The binder covers a patch of helices and adjoining loops on a pentacotripeptide-repeat region of a PRORP domain-containing protein from Brassica oleracea. This surface mixes nonpolar side chains with lysines, aspartates and serines. The structures and outcomes described here are all model predictions, and experiments might show something different.

Target sequence: MESKVKLNVVHYSMFVDSLCKEGSLEDALNLFNEMETKGIKVDVITYNTLIGSFCKAGRWDDGAQLLRDMITRGITPDVFTFDALDRLFGERGIAPDDCTYNTIIRAHLGGGGVATSAEIIEEMKRCGFSANASTMKMVIDMLSDGRLSKSFLDMLS

Starting design, a 65-residue minibinder: SSMASIYERALEILRSLVARGKIRRSELYDVMDSVYRRLVRGRDPDDPDVRAARRIYERLRRERR

Backbone model:
């Protein structure tokens, strides 16, 4: 599957994590871009590390762009993606917006992460946001298909 | 739960979201229309569950402006 003579995703992920911990964000980005150039699939862990590090450094637009990029590439955000954003936003007094919560919720639902989606919904509501029409439609469709229980629908009220 | 009961509960929640200003009324109607089409697809129109859902749907169509 992977080339045995070349760095694999695990090696790149370790290096990105190390550079982020040192605060060397430009070097981490250069390495991330190298992964893309070499056709190495970036995993959710690497995205979470980068997003968290950029948000911690106050580079909110870069963090948000990385989130949009991972979704565009078909990499499903997970609860740790949200924790990285929420923890740093909370420390800086900036909460994720309504669109961000709904985007992450729909991504997890599409990937089968029902329990993770429920956790994010509860946090969204705690912050004063609610499901939008797209999220409602997805939930109702999944209920109709038997992929969700009726009690899940009540969470969106 | 029946499909009609899911459809009815979804309507209740969407109406609450409209009343709270969280979604637009037009969005409520679009969601309910999309859900109805999927719910009845390939099913017997005389199925009691389908008939119950259709009664709700027809009421919503008359409300839409």
């Amino acid at each position: 599957m992977e080339s045995k003579v070349k760095l694999n995703v695990v090696h790149y992920s370790m290096f990105v994590d190390s550079l982020c911990k040192e605060g060397s964000l430009e070097d981490a980005l250069n390495l991330f871009n190298e992964m893309e150039t070499k056709g190495i699939k970036v995993d959710v862990i690497t995205y979470n590390t980068l997003i968290g590090s950029f948000c911690k450094a106050g580079r909110w637009d870069d963090g948000a762009q990385l989130l949009r990029d991972m979704i565009t590439r078909g990499i499903t955000p997970d609860v740790f993606t949200f924790d990285a954003l929420d923890r740093l936003f909370g420390e800086r007094g900036i909460a994720p917006d309504d669109c961000t919560y709904n985007t992450i919720i729909r991504a997890h639902l599409g990937g089968g992460g029902v329990a993770t989606s429920a956790e994010i919904i509860e946090e969204m509501k705690r912050c004063g946001f609610s499901a939008n029409a797209s999220t409602m439609k997805m939930v109702i469709d999944m209920l109709s298909d038997g992929r969700l229980s009726k009690s899940f629908l009540d969470m969106l009220s | 739960s029946s499909m009609a009961s899911i459809y009815e509960r979804a309507l209740e929640i969407l109406r609450s979201l409209v009343a709270r200003g969280k979604i637009r009324r037009s969005e409520l109607y679009d969601v309910m229309d999309s859900v109805y089409r999927r719910l009845v697809r390939g099913r017997d129109p005389d199925d009691p569950d389908v008939r119950a859902a259709r009664r709700i749907y027809e009421r919503l169509r008359r409300e839409r402006r």

Every swap is in the binder, and residues numbered above 65 belong to the target. Each variant is built on the working design, the best so far, and replaces it only by ranking better.

## Positions 3 and 38

What does M3N/R38K do to the starting design? It ranks far worse, and the model cannot place it reliably. M3 in helix 1 had rested against S144, while R38 in helix 2 formed salt bridges with D141 and D145, close to the like-charged R147. Lysine keeps the charge but may bridge the aspartates less well.

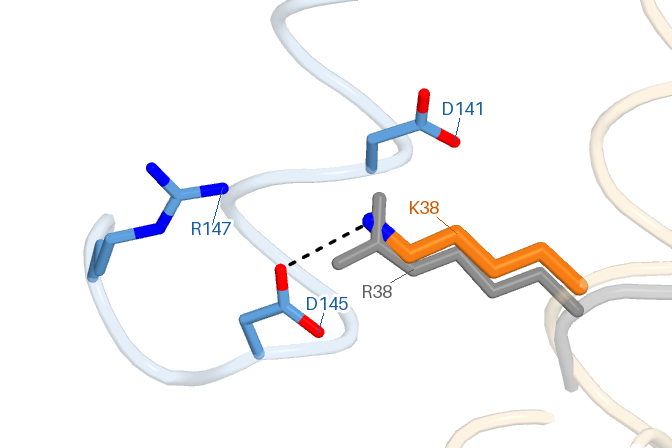
R38K beside target D141, D145 and R147, with the old side chain gray, the new one orange and target residues blue. Throughout, dashed lines are the polar contacts of just the one model drawn; the text follows the consensus of the predictions, so the two can differ.

## Aromatics in helix 1

How does M3Y/I6F fare? This variant ranks far worse, with no dependable binding mode. M3 and I6 had lain against S144 and L143 respectively, and two rigid rings may be too bulky there.

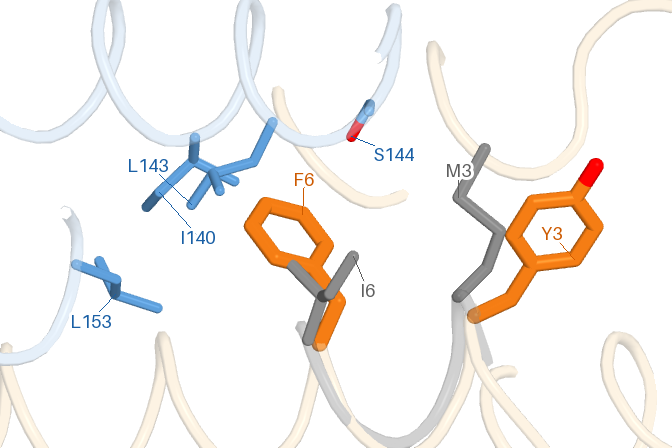
M3Y/I6F laid onto the earlier design's pose, with target I140, L143, S144 and L153.

## Positions 17 and 23

What comes of L17H/I23M? It ranks far better and becomes the working design. L17 had touched M136, whereas H17 lies against S130 and hydrogen-bonds to the backbone of L156. In the loop, M23 keeps the contact I23 made with N132. E27 leaves A133, and R38 loses its bridge to D145. The new hydrogen bond plausibly anchors helix 1, though neither swap is tested alone.

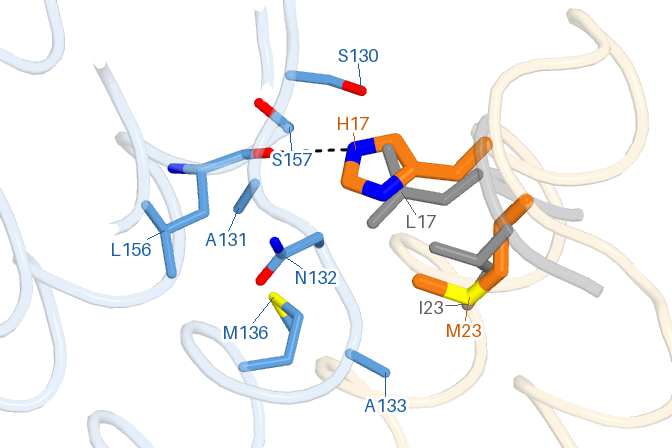
L17H/I23M with target S130, N132, M136 and L156.

## Returning to 3 and 38

What does M3N/R38K do on this new background? Now it ranks better, and both swaps are carried forward. By this point M3 has no steady contact and R38 bridges only D141. N3 grazes S144, while K38 lies against D141 and keeps the salt bridge. The old side chains seem to have less to lose here, which may be why the same pair gives a different result.

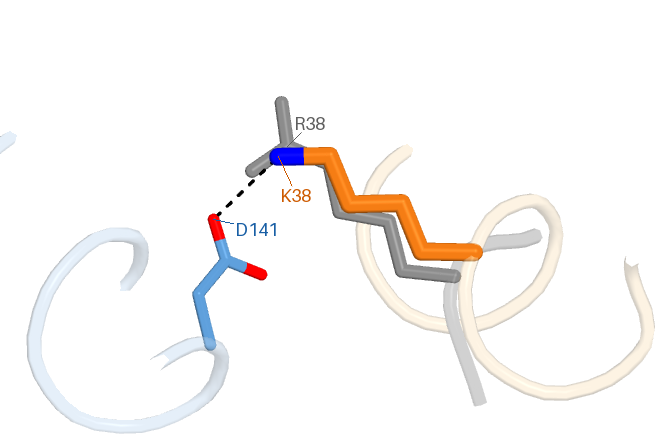
R38K beside target D141.

## Helices 2 and 3

Where does V35G/A53L land? It ranks better and takes over as the working design. V35 had pressed against I140, which G35 only brushes, and position 53 in helix 3 has no steady target contact before or after. Elsewhere, I6 gains K150, V31 gains M136 and D30 forms a salt bridge with K137. Removing the valine side chain may let helix 2 settle closer, although L53 could contribute from within the binder.

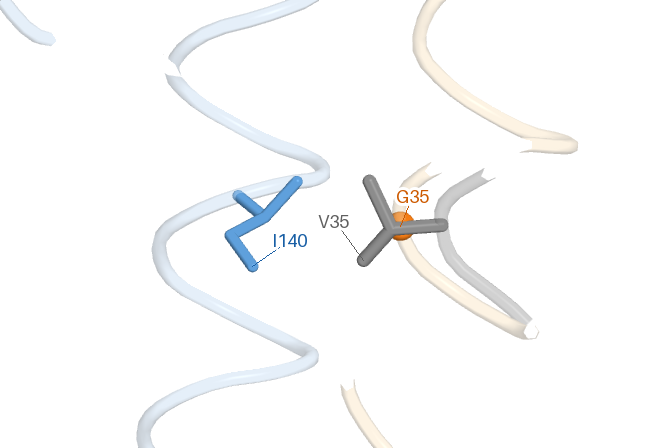
V35G beside target I140.

## A ring in each helix

What is the effect of L14F/V31P? The pair ranks worse. F14 adds A133 to the M136 contact of L14, and I13 also reaches M136. But where V31 met A133, M136 and K137, P31 meets only K137. D30 and S34 both lose K137, and L39 loses I140. Proline may distort helix 2, which would fit these losses along its length.

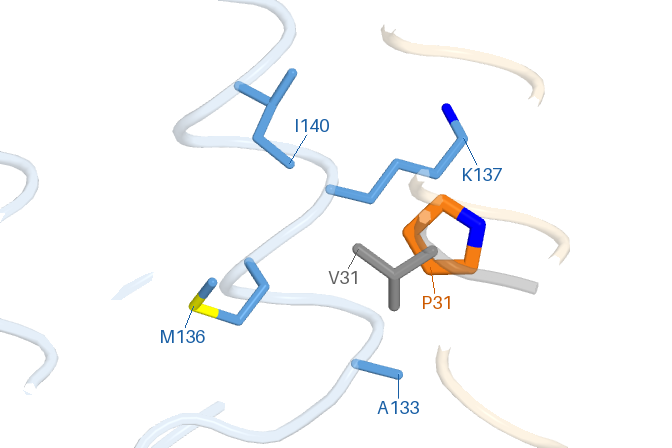
V31P with target A133, M136, K137 and I140.

## Positions 14 and 39

How does L14H/L39I compare? It ranks far worse and finds no convincing position on the target. L14 had touched M136, and L39 had met I140 and S144. Histidine brings polarity to a greasy contact, while isoleucine branches nearer the backbone and may fit poorly. Either could be responsible.

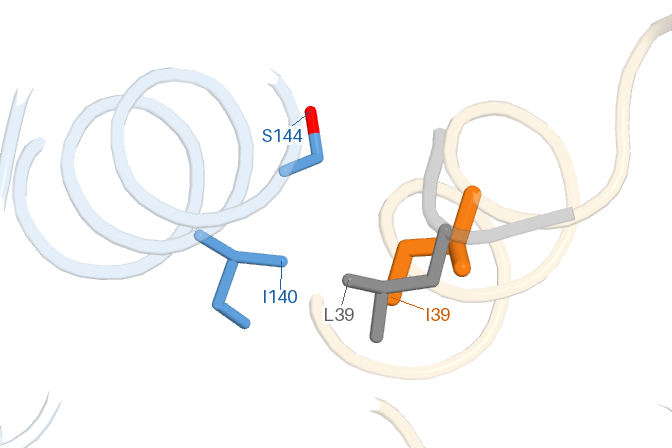
L39I laid onto the earlier design's pose, beside target I140 and S144.

## The loop and helix 2

Does M23V/S34E change the ranking? It stays about level, so the working design stands. M23 had rested on N132, while the shorter V23 only skims A131 and N132. E34 keeps the serine's contact with K137 and adds a salt bridge, and I13 and E27 pick up M136 and A133 respectively. The gains may be small, or may offset the looser loop contact.

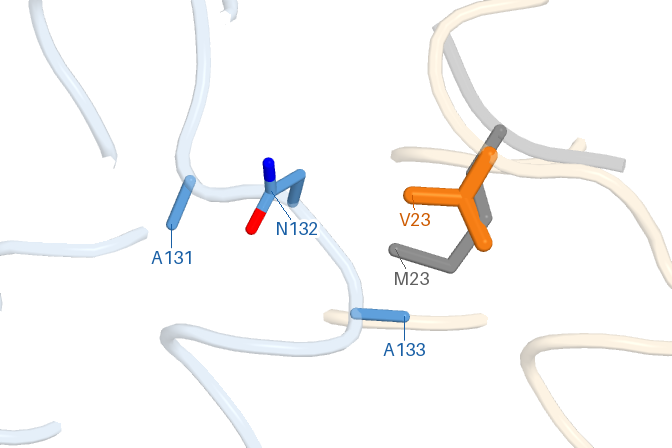
M23V with target A131, N132 and A133.

## Positions 9 and 17

What happens with R9Y/H17F? The variant ranks far worse, and its placement is uncertain. R9 had lain along L153 and formed a salt bridge with D154. Tyrosine lacks that charge, and phenylalanine's ring cannot make the hydrogen bond from H17 to the L156 backbone. Both polar links probably matter, but their shares are unknown.

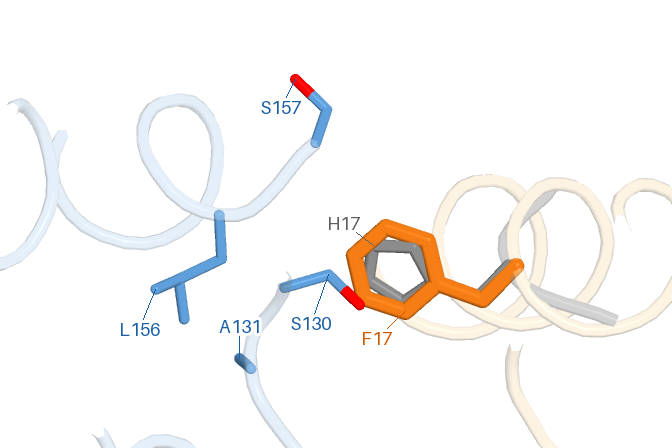
H17F laid onto the earlier design's pose, with target S130, A131, L156 and S157.

## Valines in helix 1

What follows from I6V/I13V? The ranking is essentially unchanged. V6 holds the same contacts as I6, with L143 and K150. V13 keeps S157 and trades L153 for M136 and L156, while R9 gains K150. Slightly smaller nonpolar side chains appear to serve as well here.

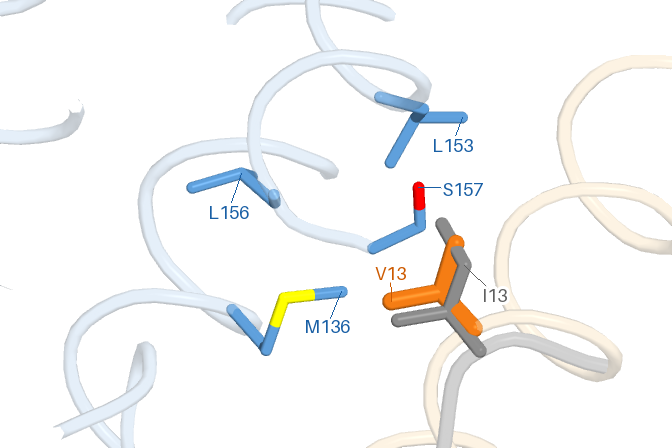
I13V with target M136, L153, L156 and S157.

## Positions 5 and 13

How does the design respond to S5W/I13Y? It ranks worse. W5 exchanges the serine's hydrogen bond to K150 for contact with K150 and L153. Y13 leaves L153, keeps S157, reaches A131, M136 and L156, and hydrogen-bonds to the A131 backbone. Yet I6 loses K150, R9 loses L153 and H17 loses its bond to L156, suggesting that the added bulk displaces helix 1.

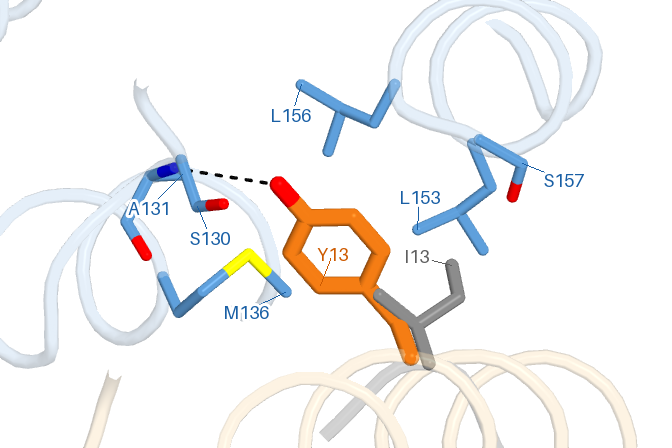
I13Y with target A131, M136, L153, L156 and S157.

## The N-terminus and position 14

What about S1W/L14V? The two designs rank about equally. W1 adds L153 to the K150 contact of S1, and V14 stays on M136 as leucine did. I13 gains M136 while I6 loses K150. The flexible chain end may simply have room for a ring without profiting from it.

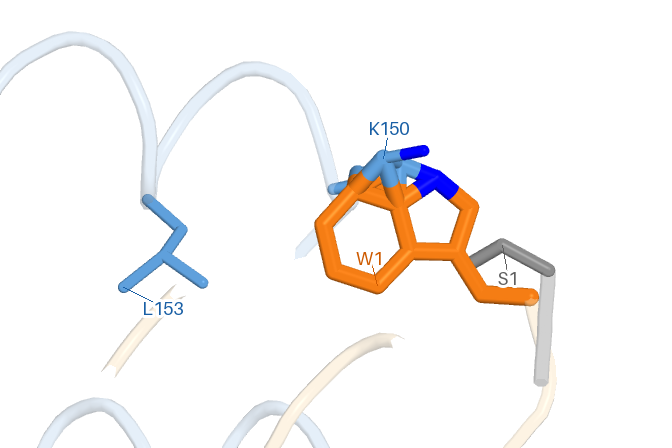
S1W beside target K150 and L153.

## Arginines at 5 and 38

Where does S5R/K38R place? It ranks about even with the working design. R5 gives up the hydrogen bond to K150 and finds no steady partner. K38 by now only lies against D141, whereas R38 also bridges D141 and D145 and touches and hydrogen-bonds to S144. The loss at one site may cancel the gain at the other.

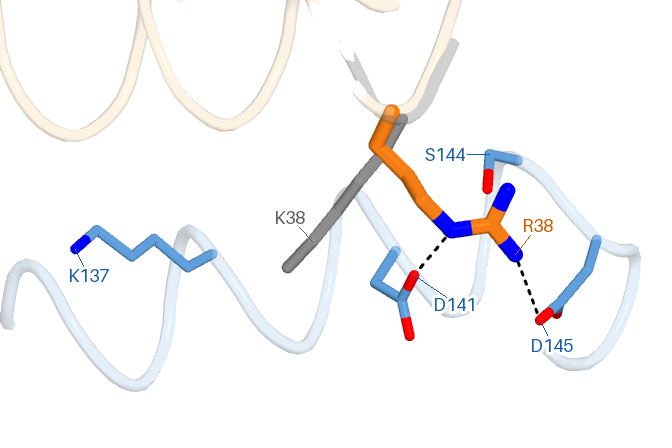
K38R with target D141, S144 and D145.

## Positions 9 and 13

What does R9S/I13D bring? A far worse ranking, with no trustworthy model of the complex. Serine cannot replace the arginine's reach to L153 and D154. Aspartate puts a charge where I13 met L153 and S157, probably a costly change on this largely nonpolar stretch.

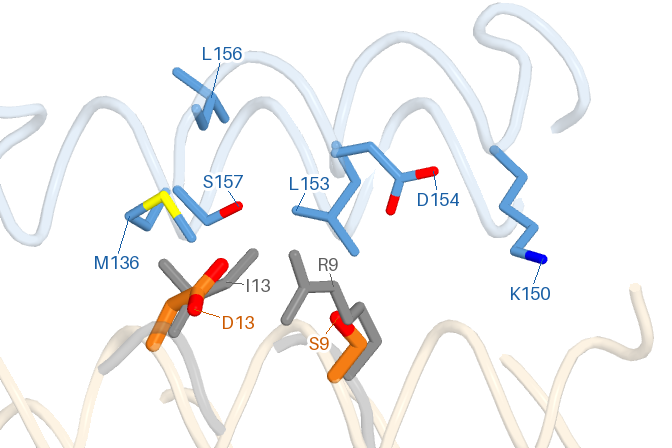
R9S/I13D with target M136, L153, D154 and S157.

## Positions 39 and 49

Does L39F/D49S make a difference? Hardly any, as it ranks about the same. F39 keeps the leucine's contacts with I140 and S144 and extends to L143. Position 49 in helix 3 has no steady target contact either way. There seems to be space for a ring at 39, with no clear reward.

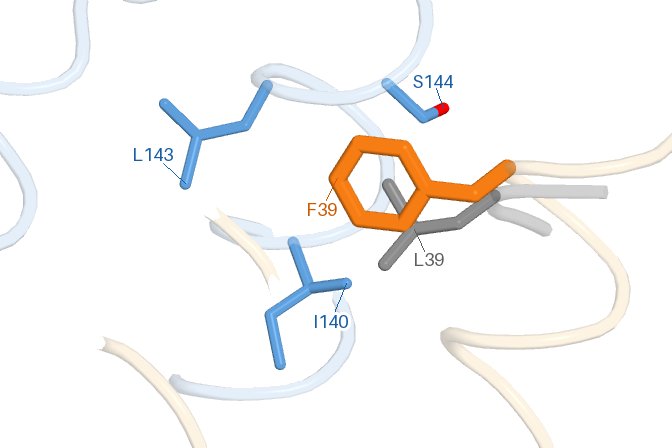
L39F with target I140, L143 and S144.

## Neighbors in helix 2

How does D30W/V31S turn out? It ranks far worse, and the model settles on no reliable pose. Tryptophan cannot form the salt bridge D30 made with K137. Serine offers less nonpolar surface than V31 presented to A133, M136 and K137, so both swaps may weaken the predicted hold on this target helix.

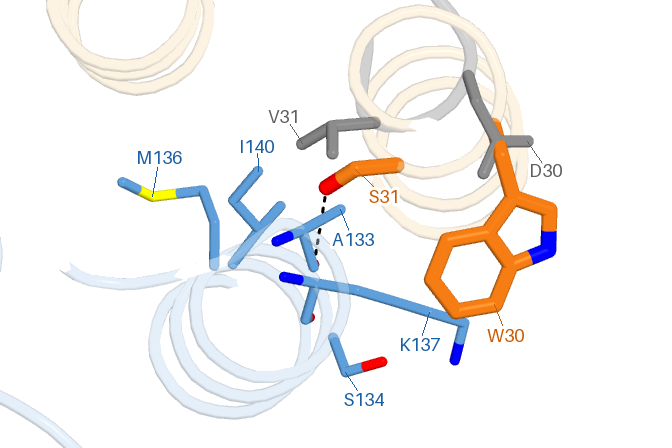
D30W/V31S with target A133, M136, K137 and I140.

## Two loop positions

What results from K22V/R41L? The ranking barely moves. V22 loses the lysine's hydrogen bond to the G128 backbone and only grazes S130. L41 loses the arginine's salt bridge with D141 and gains no steady contact. These peripheral links appear dispensable.

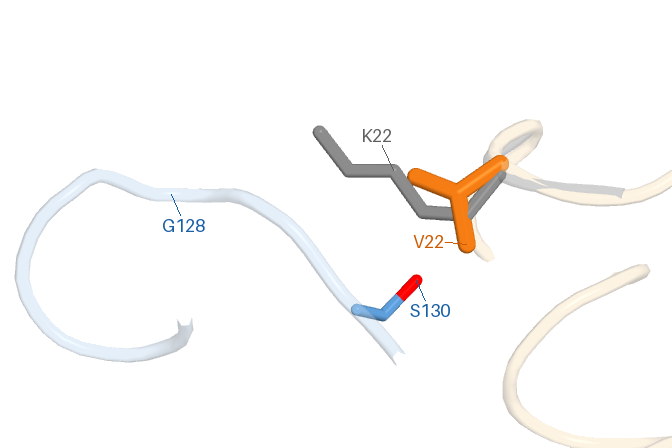
K22V beside target G128 and S130.

## Amides at 22 and 31

And K22Q/V31N? This pair ranks far worse. Q22 retains the hydrogen bond to G128 and adds one to S130. N31 stays against K137 and hydrogen-bonds to the A133 backbone, but loses the valine's nonpolar contacts with A133 and M136, although I13 gains M136. Since position 22 tolerates valine, the likelier cause is the polar side chain at 31.

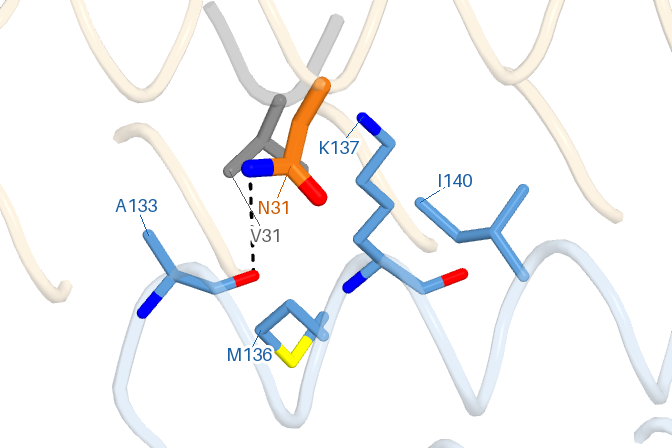
V31N with target A133, M136, K137 and I140.

## Positions 10 and 39

How does A10R/L39I do? It ranks far worse and cannot be positioned with confidence. The small A10 had sat against I140, where a long, charged arginine probably has no room. L39I, which alters the contact with I140 and S144, appears in an earlier variant with the same outcome, so it may share the blame.

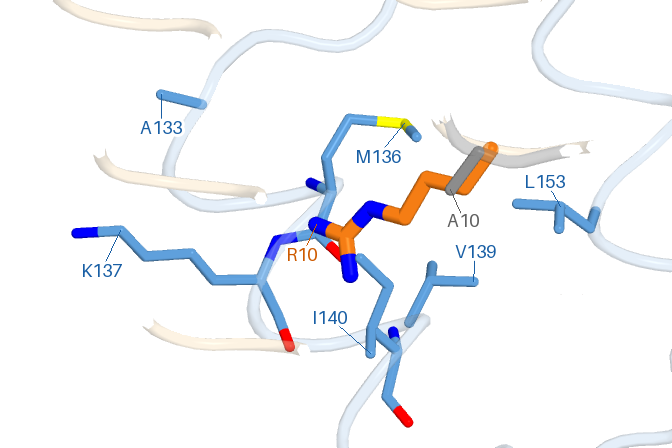
A10R laid onto the earlier design's pose, with target M136, K137, I140 and L153.

## The resulting design

The best design overall carries M3N/L17H/I23M/V35G/R38K/A53L. It ranks far better than the start, and its interface is predicted with confidence.

Final sequence: SSNASIYERALEILRSHVARGKMRRSELYDVMDSGYRKLVRGRDPDDPDVRALRRIYERLRRERR

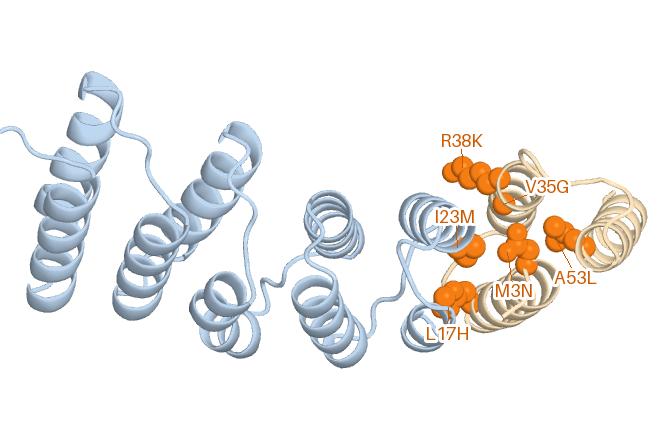
The whole final complex, with the target pale blue, the binder pale orange and side chains that differ from the start as orange spheres.

## What the target wants

The predictions favor compact nonpolar side chains over the target's A133, M136, I140, L143 and L153. That means valine at binder position 31, alanine at 10, isoleucine or valine at 6 and 13, and leucine or valine at 14. Leucine or phenylalanine suits 39, and the best design has glycine at 35.

Around this core, they favor H17 bonded to the L156 backbone, R9 paired with D154 and, less certainly, D30 paired with K137. Lysine or arginine can face D141 from 38, depending on the background, while positions 1, 22, 34 and 41 appear more forgiving.

Because swaps come in pairs, the cautions are inferences. The predictions disfavor proline or polar residues at 31, rings at 6, 13 or 14, charge at 10 or 13, and isoleucine at 39. Extra hydrogen bonds or salt bridges do not by themselves improve the ranking, especially when they come at the expense of the nonpolar core.